# Mutational analysis of a nanobody designed against a DUF1064 protein

The target was a DUF1064 domain-containing protein from Burkholderiaceae, possibly a single domain of it. The site combined hydrophobic strand residues, acidic side chains, loops and part of a helix.

Target sequence: ERDRWIELSRQLAAGEISDLERQVVFVLAESVVIDGRKKPALRYIADFVYERDGNTVIEDVKGMVTREYRIKRHLMAVRGLQIVEIK

Starting nanobody sequence: QVQLQESGGGLVQAGGSLRLSCAVSGSFPNIRNMDWYRQAPGKQRELVASLKKKRGTSYADSVKGRFTITRDNAKNTVYLQMNSLKPEDTAVYYCHALDRDPYNPRVIYLYWGQGTQVTVSS

Modelled complex:
Amino acid sequence: ERDRWIELSRQLAAGEISDLERQVVFVLAESVVIDGRKKPALRYIADFVYERDGNTVIEDVKGMVTREYRIKRHLMAVRGLQIVEIK
Amino acid sequence: QVQLQESGGGLVQAGGSLRLSCAVSGSFPNIRNMDWYRQAPGKQRELVASLKKKRGTSYADSVKGRFTITRDNAKNTVYLQMNSLKPEDTAVYYCHALDRDPYNPRVIYLYWGQGTQVTVSS
């Protein structure tokens, strides 16, 4: 994540991207009651979000792909939002 | 609680024009993006046009010069003007919004409309 931050910061300073943000929260589902217990909203936290050539880019720096991440990636994709995975 | 409702789709001859509307119910004060996507049968949903905060617009190469996205704040409506339509523009068109939480701008809510069918005959 640190190496990607340094590179993206360089690109931002060079004007190649704009509106660079870290730890951006996408709300995938509202809170809901299950078996009488309120469950919190389902959220995906992207490592970086920025603008390039008029497109919103959503990045995740991955060391390990967990089951939880695969589910959230699927939900993002169903909503038309593609995650760029950085190794 | 924000809802997006598309309208203005239909059947049109190649070379014709349509204007799609996306009506926003409720207030939309912190919109980061208002976008139009489309999905043709058997294809992935693709971004067509984007209207960002502060008049930033962008278009897919396949529609640049033919499509125009605009916003009417008084009517809480976003439009997609589609000119010189081609059969390959046939798709379901979806309105999409990224809305920032006014108190925590790192938090983004996602809204999709139900879609409106555009069919361009040759």
């Amino acid at each position: 994540e640190r190496d990607r931050w340094i590179e993206l910061s360089r690109q931002l300073a060079a004007g190649e991207i704009s509106d660079l943000e870290r730890q951006v929260v996408f709300v995938l589902a509202e809170s809901v009651v299950i078996d009488g217990r309120k469950k919190p909203a389902l959220r995906y936290i992207a490592d970086f979000v920025y603008e390039r050539d008029g497109n919103t880019v959503i990045e995740d720096v991955k060391g390990m792909v967990t089951r939880e991440y695969r589910i959230k990636r699927h939900l993002m994709a169903v909503r038309g939002l593609q995650i760029v995975e950085i190794k | 609680q924000v809802q997006l409702q598309e309208s203005g789709g239909g059947l049109v001859q190649a070379g014709g024009s349509l204007r799609l509307s996306c009506a926003v119910s409720g207030s939309f004060p912190n919109i980061r993006n208002m976008d139009w996507y489309r999905q043709a049968p058997g294809k992935q949903r693709e971004l067509v046009a984007s209207l960002k905060k502060k008049r930033g617009t962008s278009y897919a190469d396949s529609v640049k010069g033919r499509f125009t996205i605009t916003r009417d704040n008084a009517k809480n409506t976003v439009y997609l003007q589609m000119n010189s339509l081609k059969p390959e523009d046939t798709a379901v068109y979806y309105c999409h919004a990224l809305d920032r939480d006014p108190y925590n701008p790192r938090v983004i809510y996602l809204y999709w409309g139900q879609g409106t069918q555009v069919t361009v005959s040759s």

All structures and binding effects described here were computed, not measured.

In the starting model, the binder's third complementarity-determining region (CDR3) paired with the backbone of target Val25 and Val27. Binder Arg32, Lys52 and Arg100 formed salt bridges at target Glu21 and Glu51, while binder Leu110 and Trp112 lay against target Arg79. Each candidate was built on the best design so far, and only improvements were carried forward.

## 1. G56S/V107I

Introducing G56S/V107I improved predicted binding, and both mutations were kept. In CDR2, Ser56 grazed target Gly54, where glycine had made no stable contact. In CDR3, Ile107 rested on target Val25, as valine had. The larger side chain may have covered that hydrophobic surface better, but neither mutation was tested alone.

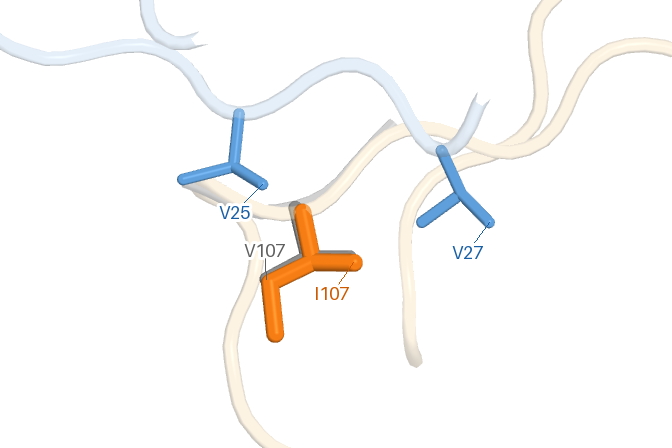
Binder V107I near target Val25 and Val27, with the old side chain gray, the new one orange and target residues blue. These views use one predicted model apiece and draw its polar contacts as dashes; the text counts only contacts that most of the models share.

## 2. T57S/R100Y

The T57S/R100Y candidate was expected to bind far more weakly than the best design so far. Arg100 had formed a salt bridge with target Glu21, whereas Thr57 had only brushed target Gly54. The candidate could not be placed reliably, plausibly because neutral tyrosine could not replace the charge pair.

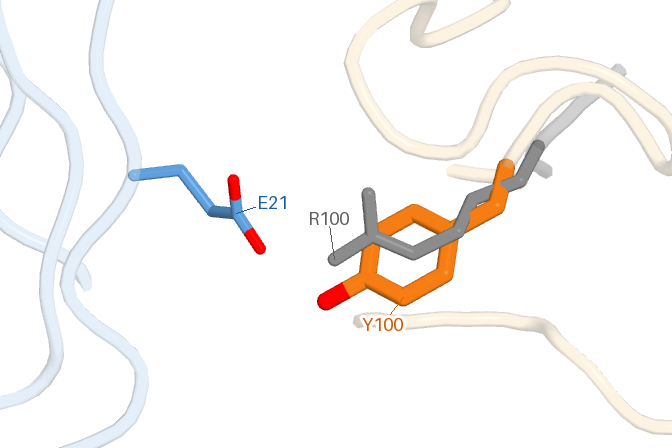
Binder R100Y beside target Glu21.

## 3. K52L

In the predictions, K52L seemed to hurt binding severely. Lys52 had lain against target Glu51, Asn55 and Thr56 and hydrogen-bonded to the Gly54 backbone. Leucine yielded no dependable complex, suggesting that a branched hydrocarbon was poorly suited to this polar patch.

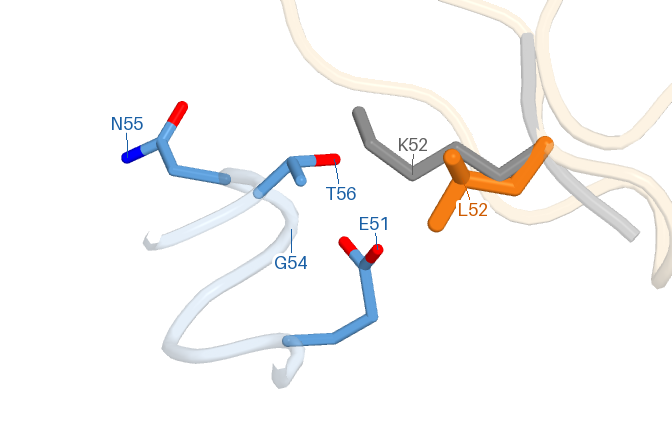
Binder K52L, overlaid on the earlier design's pose, with target Glu51, Gly54, Asn55 and Thr56.

## 4. N33F/I107V

Against the best design so far, N33F/I107V was predicted to be far worse, with no clear binding mode. Asn33 in CDR1 had hydrogen-bonded to target Thr56, and Ile107 had contacted target Val25. Because the starting design had accommodated Val107, the bulky, nonpolar Phe33 was the likelier cause.

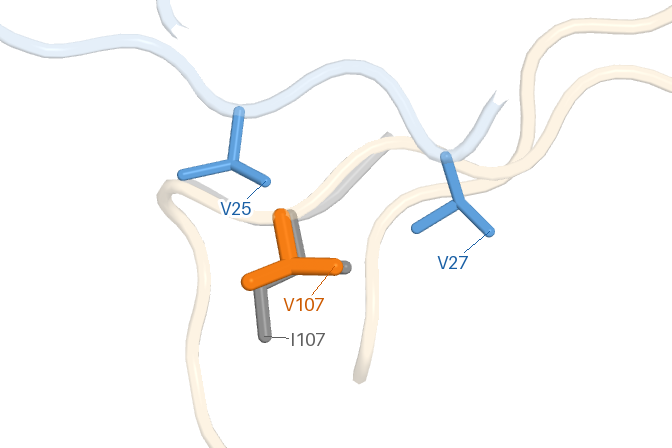
Binder I107V near target Val25 and Val27.

## 5. R32L/S58T

For R32L/S58T, predicted affinity fell sharply, and the binder's placement became uncertain. Arg32 had formed a salt bridge with target Glu51, and Ser58 a hydrogen bond to the backbone of target Gly54. Charge loss was a plausible explanation, although threonine's extra methyl group may also have interfered.

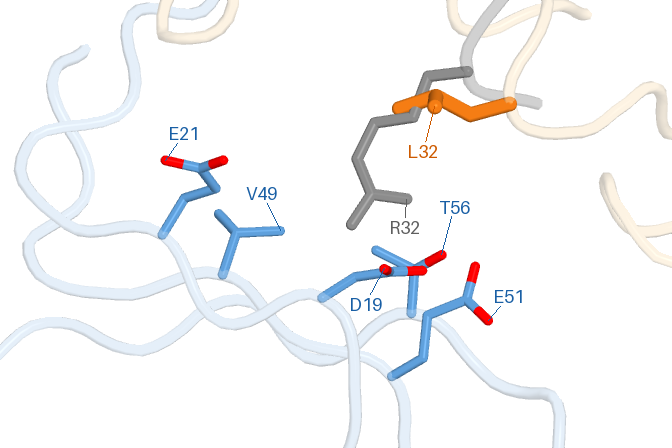
Binder R32L with target Asp19, Glu21, Val49, Glu51 and Thr56.

## 6. S58N/Y109F

Introducing S58N/Y109F brought a decline in predicted binding. Asn58 stayed against target Gly54 but exchanged serine's hydrogen bond to that backbone for one to target Asn55. Phe109 retained tyrosine's packing against target Val27. Either the redirected bond or the missing tyrosine hydroxyl could have been responsible.

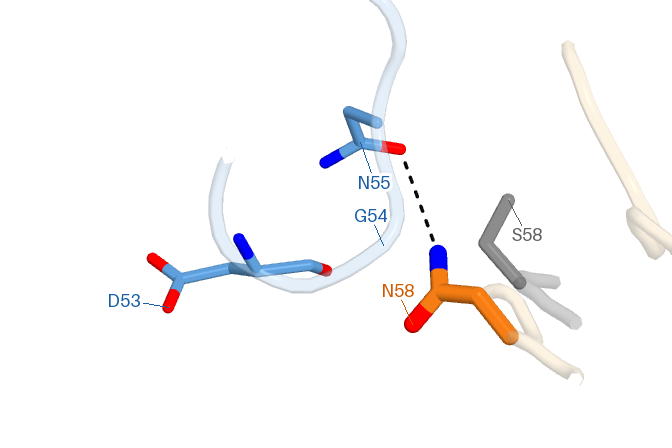
Binder S58N beside target Asp53, Gly54 and Asn55.

## 7. S58A/R100G

Binding of S58A/R100G was expected to be weaker than that of the best design so far. Neither new residue held a stable contact, so the bonds to target Gly54 and Glu21 from these positions disappeared. Binder Arg32 also lost its salt bridge to target Glu51, and binder Asn33 its hydrogen bond to target Thr56, suggesting interdependent polar contacts.

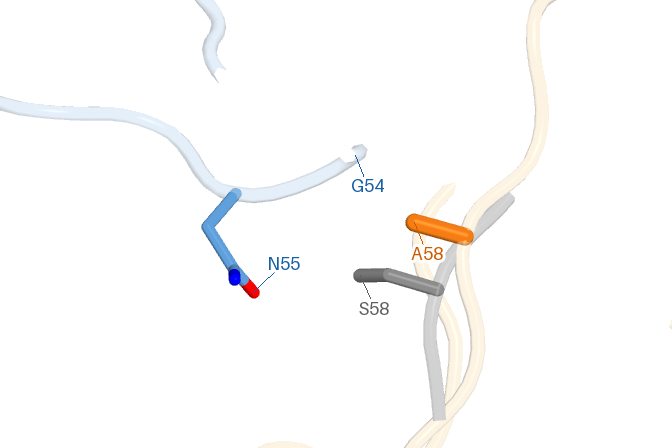
Binder S58A beside target Gly54 and Asn55.

## 8. K52L/I108V

K52L/I108V appeared to impair modelled binding greatly and gave no trustworthy complex. Ile108 had packed against target Val24 and Phe26 while pairing with the Val25 and Val27 backbone. K52L alone had already been very damaging, so the effect of the smaller Val108 could not be separated.

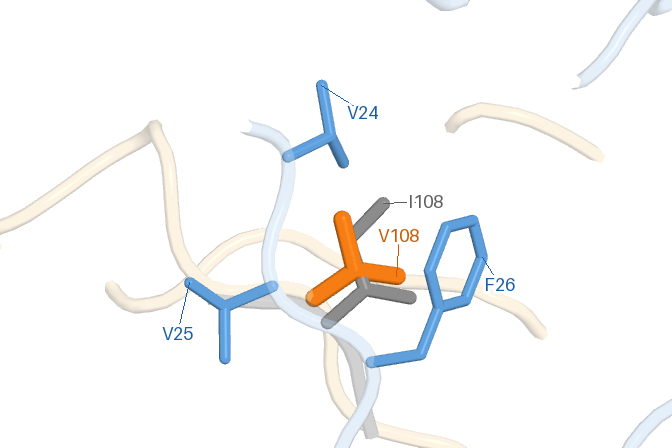
Binder I108V with target Val24, Val25 and Phe26.

## 9. N33T/I108L

Compared with the best design so far, N33T/I108L was predicted to be worse. Thr33 made only marginal contact with target Thr56, where asparagine had hydrogen-bonded. Leu108 preserved isoleucine's packing and backbone pairing. Threonine's shorter reach may explain the decline, although a cost from leucine's shape was not excluded.

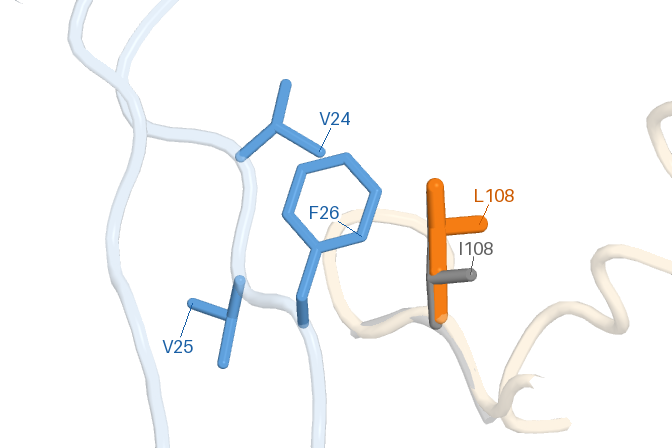
Binder I108L with target Val24, Val25 and Phe26.

## 10. K52S/I108L

For K52S/I108L, computed affinity fell. Ser52 scarcely reached target Glu51, and binder positions 52 and 58 both lost their hydrogen bonds to target Gly54. Leu108 again kept the strand contacts, and binder Leu98 gained packing against target Phe26, apparently without compensating.

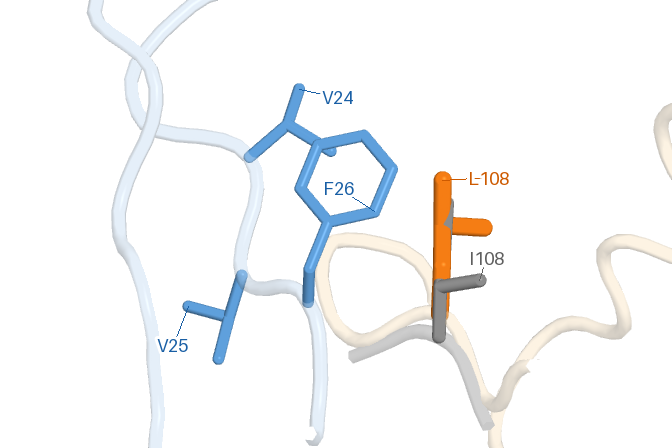
Binder I108L alongside target Val24, Val25 and Phe26.

## 11. S58A/Y109Q

Introducing S58A/Y109Q caused a large decline in predicted binding and left the interface unresolved. Alanine lacked the hydroxyl that had bonded to target Gly54, and glutamine replaced the ring lying on target Val27. Candidate 7 had retained a defined interface with Ala58, hinting that losing the ring added to the damage.

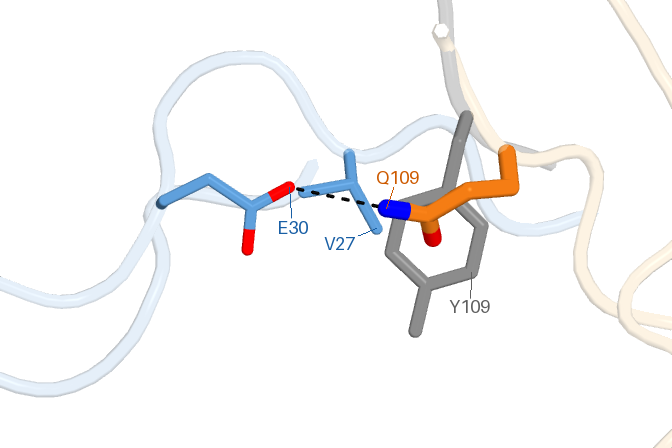
Binder Y109Q near target Val27 and Glu30.

## 12. L110I

The L110I candidate was expected to bind far more strongly and became the best design so far. In the preceding best design, Leu110 of CDR3 had contacted target Arg79 and Leu81; isoleucine reached Phe26 as well. Binder Leu98 gained packing against target Leu81, and binder His96 and Arg106 gained hydrogen bonds to the backbones of target Arg79 and Gln23, respectively. Branching nearer the backbone probably seated CDR3 more snugly.

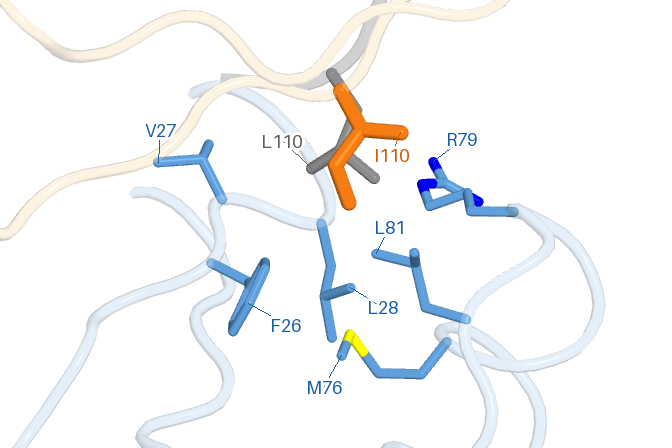
Binder L110I among target Phe26, Val27, Leu28, Met76, Arg79 and Leu81.

## 13. R32H

R32H seemed to harm predicted binding severely. Arg32 had formed salt bridges with both target Glu21 and Glu51, whereas histidine only skimmed Glu51. Being shorter and mostly neutral, it presumably could not span the two carboxylates.

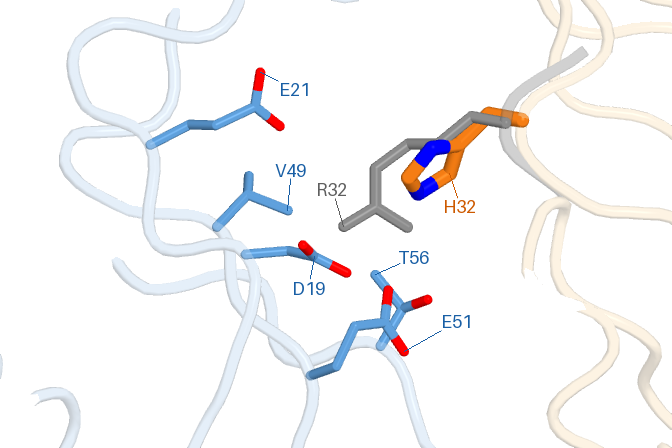
Binder R32H with target Asp19, Glu21, Val49, Glu51 and Thr56.

## 14. K52L/R100N

Relative to the best design so far, K52L/R100N was predicted to be far worse. Leu52 touched target Glu51 and Gly54 without lysine's salt bridge or hydrogen bond, and Asn100 did not maintain arginine's contact with target Glu21. Binder Arg32 also lost its bridge to target Glu51. Packing alone apparently could not replace charge pairing.

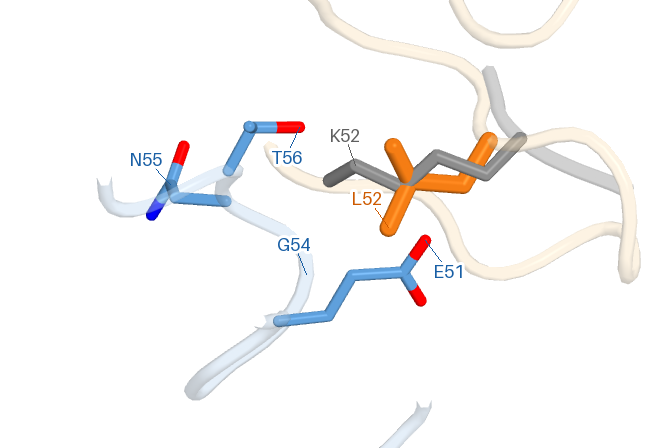
Binder K52L with target Glu51, Gly54, Asn55 and Thr56.

## 15. P29F

For P29F, predicted affinity stayed about level, and the mutation was not kept. Neither proline nor phenylalanine at this CDR1 position engaged the target consistently.

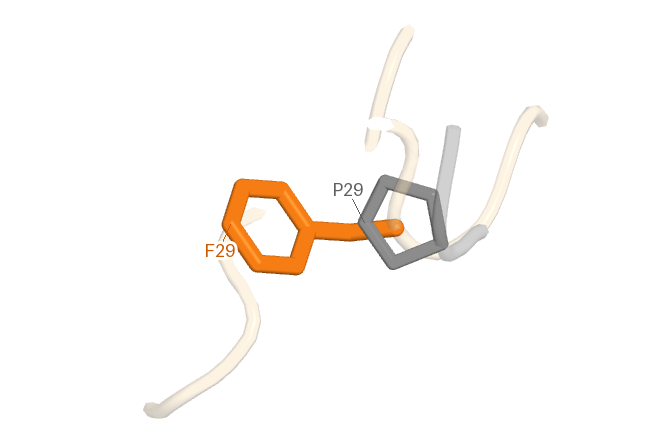
Binder P29F, with no target residue close enough to be drawn.

## 16. F28Y/R55G

Introducing F28Y/R55G improved predicted binding, and both mutations were kept. Neither position, in CDR1 and CDR2 respectively, made stable target contact before or after. However, binder Arg32 gained a hydrogen bond to target Thr56, and binder Lys54 a salt bridge to target Asp19. The effect was probably indirect, perhaps through loop rearrangement, and could not be assigned to either mutation.

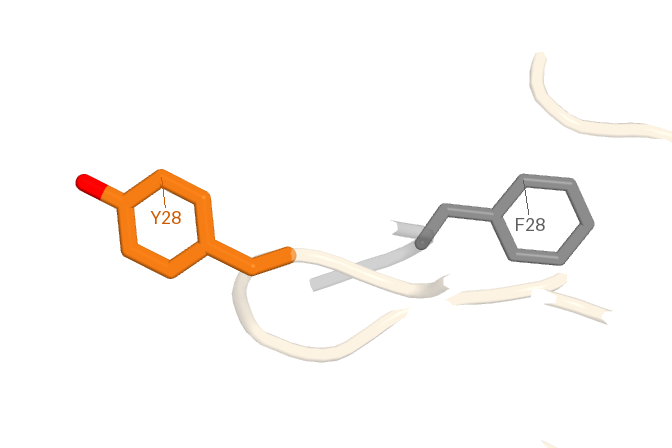
Binder F28Y, with the old binder overlaid on the new pose and no target residue near enough to be drawn.

## 17. K52S

The K52S candidate was expected to bind more weakly than the best design so far. Ser52 still touched target Glu51 but lacked lysine's salt bridge to it and hydrogen bond to target Gly54. Binder Ser58 also lost its bond to that glycine, suggesting that lysine helped position CDR2.

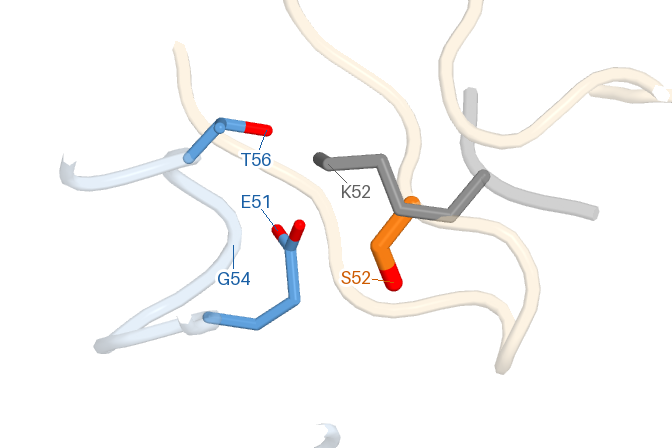
Binder K52S with target Glu51, Gly54 and Thr56.

## Final design and target preferences

The best design overall was candidate 16, which carried F28Y/R55G/G56S/V107I/L110I and was predicted, with a confidently modelled interface, to bind far better than the starting nanobody.

Final sequence: QVQLQESGGGLVQAGGSLRLSCAVSGSYPNIRNMDWYRQAPGKQRELVASLKKKGSTSYADSVKGRFTITRDNAKNTVYLQMNSLKPEDTAVYYCHALDRDPYNPRIIYIYWGQGTQVTVSS

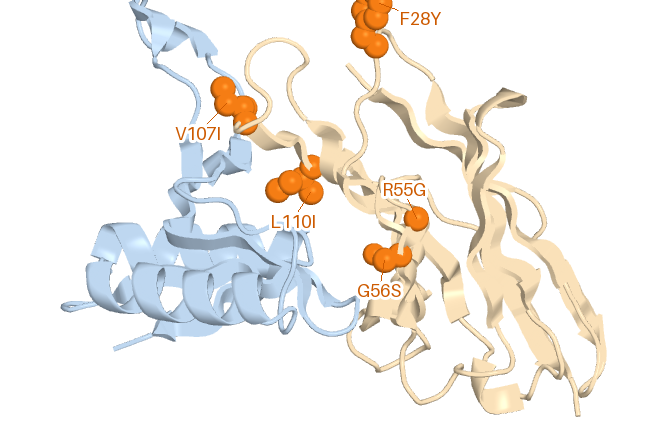
The final complex, with the target pale blue, the binder pale orange and side chains that differ from the start as orange spheres.

The predictions favored a hydrophobic CDR3 segment paired with the target strand from Val24 to Val27. Isoleucine at binder position 110, against target Phe26, Arg79 and Leu81, gave the clearest gain. Binder Ile107, Ile108 and Tyr109 completed this surface, although the evidence for them came only from paired mutations.

At target Glu21 and Glu51, the predictions favored long, positively charged binder side chains: Arg32 and Lys52, each supported by single mutations, and probably Arg100. They also appeared to favor the small hydrogen-bonding binder residues Asn33 and Ser58, facing target Thr56 and Gly54. The changes to avoid were shortening or neutralizing those three basic residues, particularly placing leucine at position 52, and disturbing the neighboring hydrogen bonds.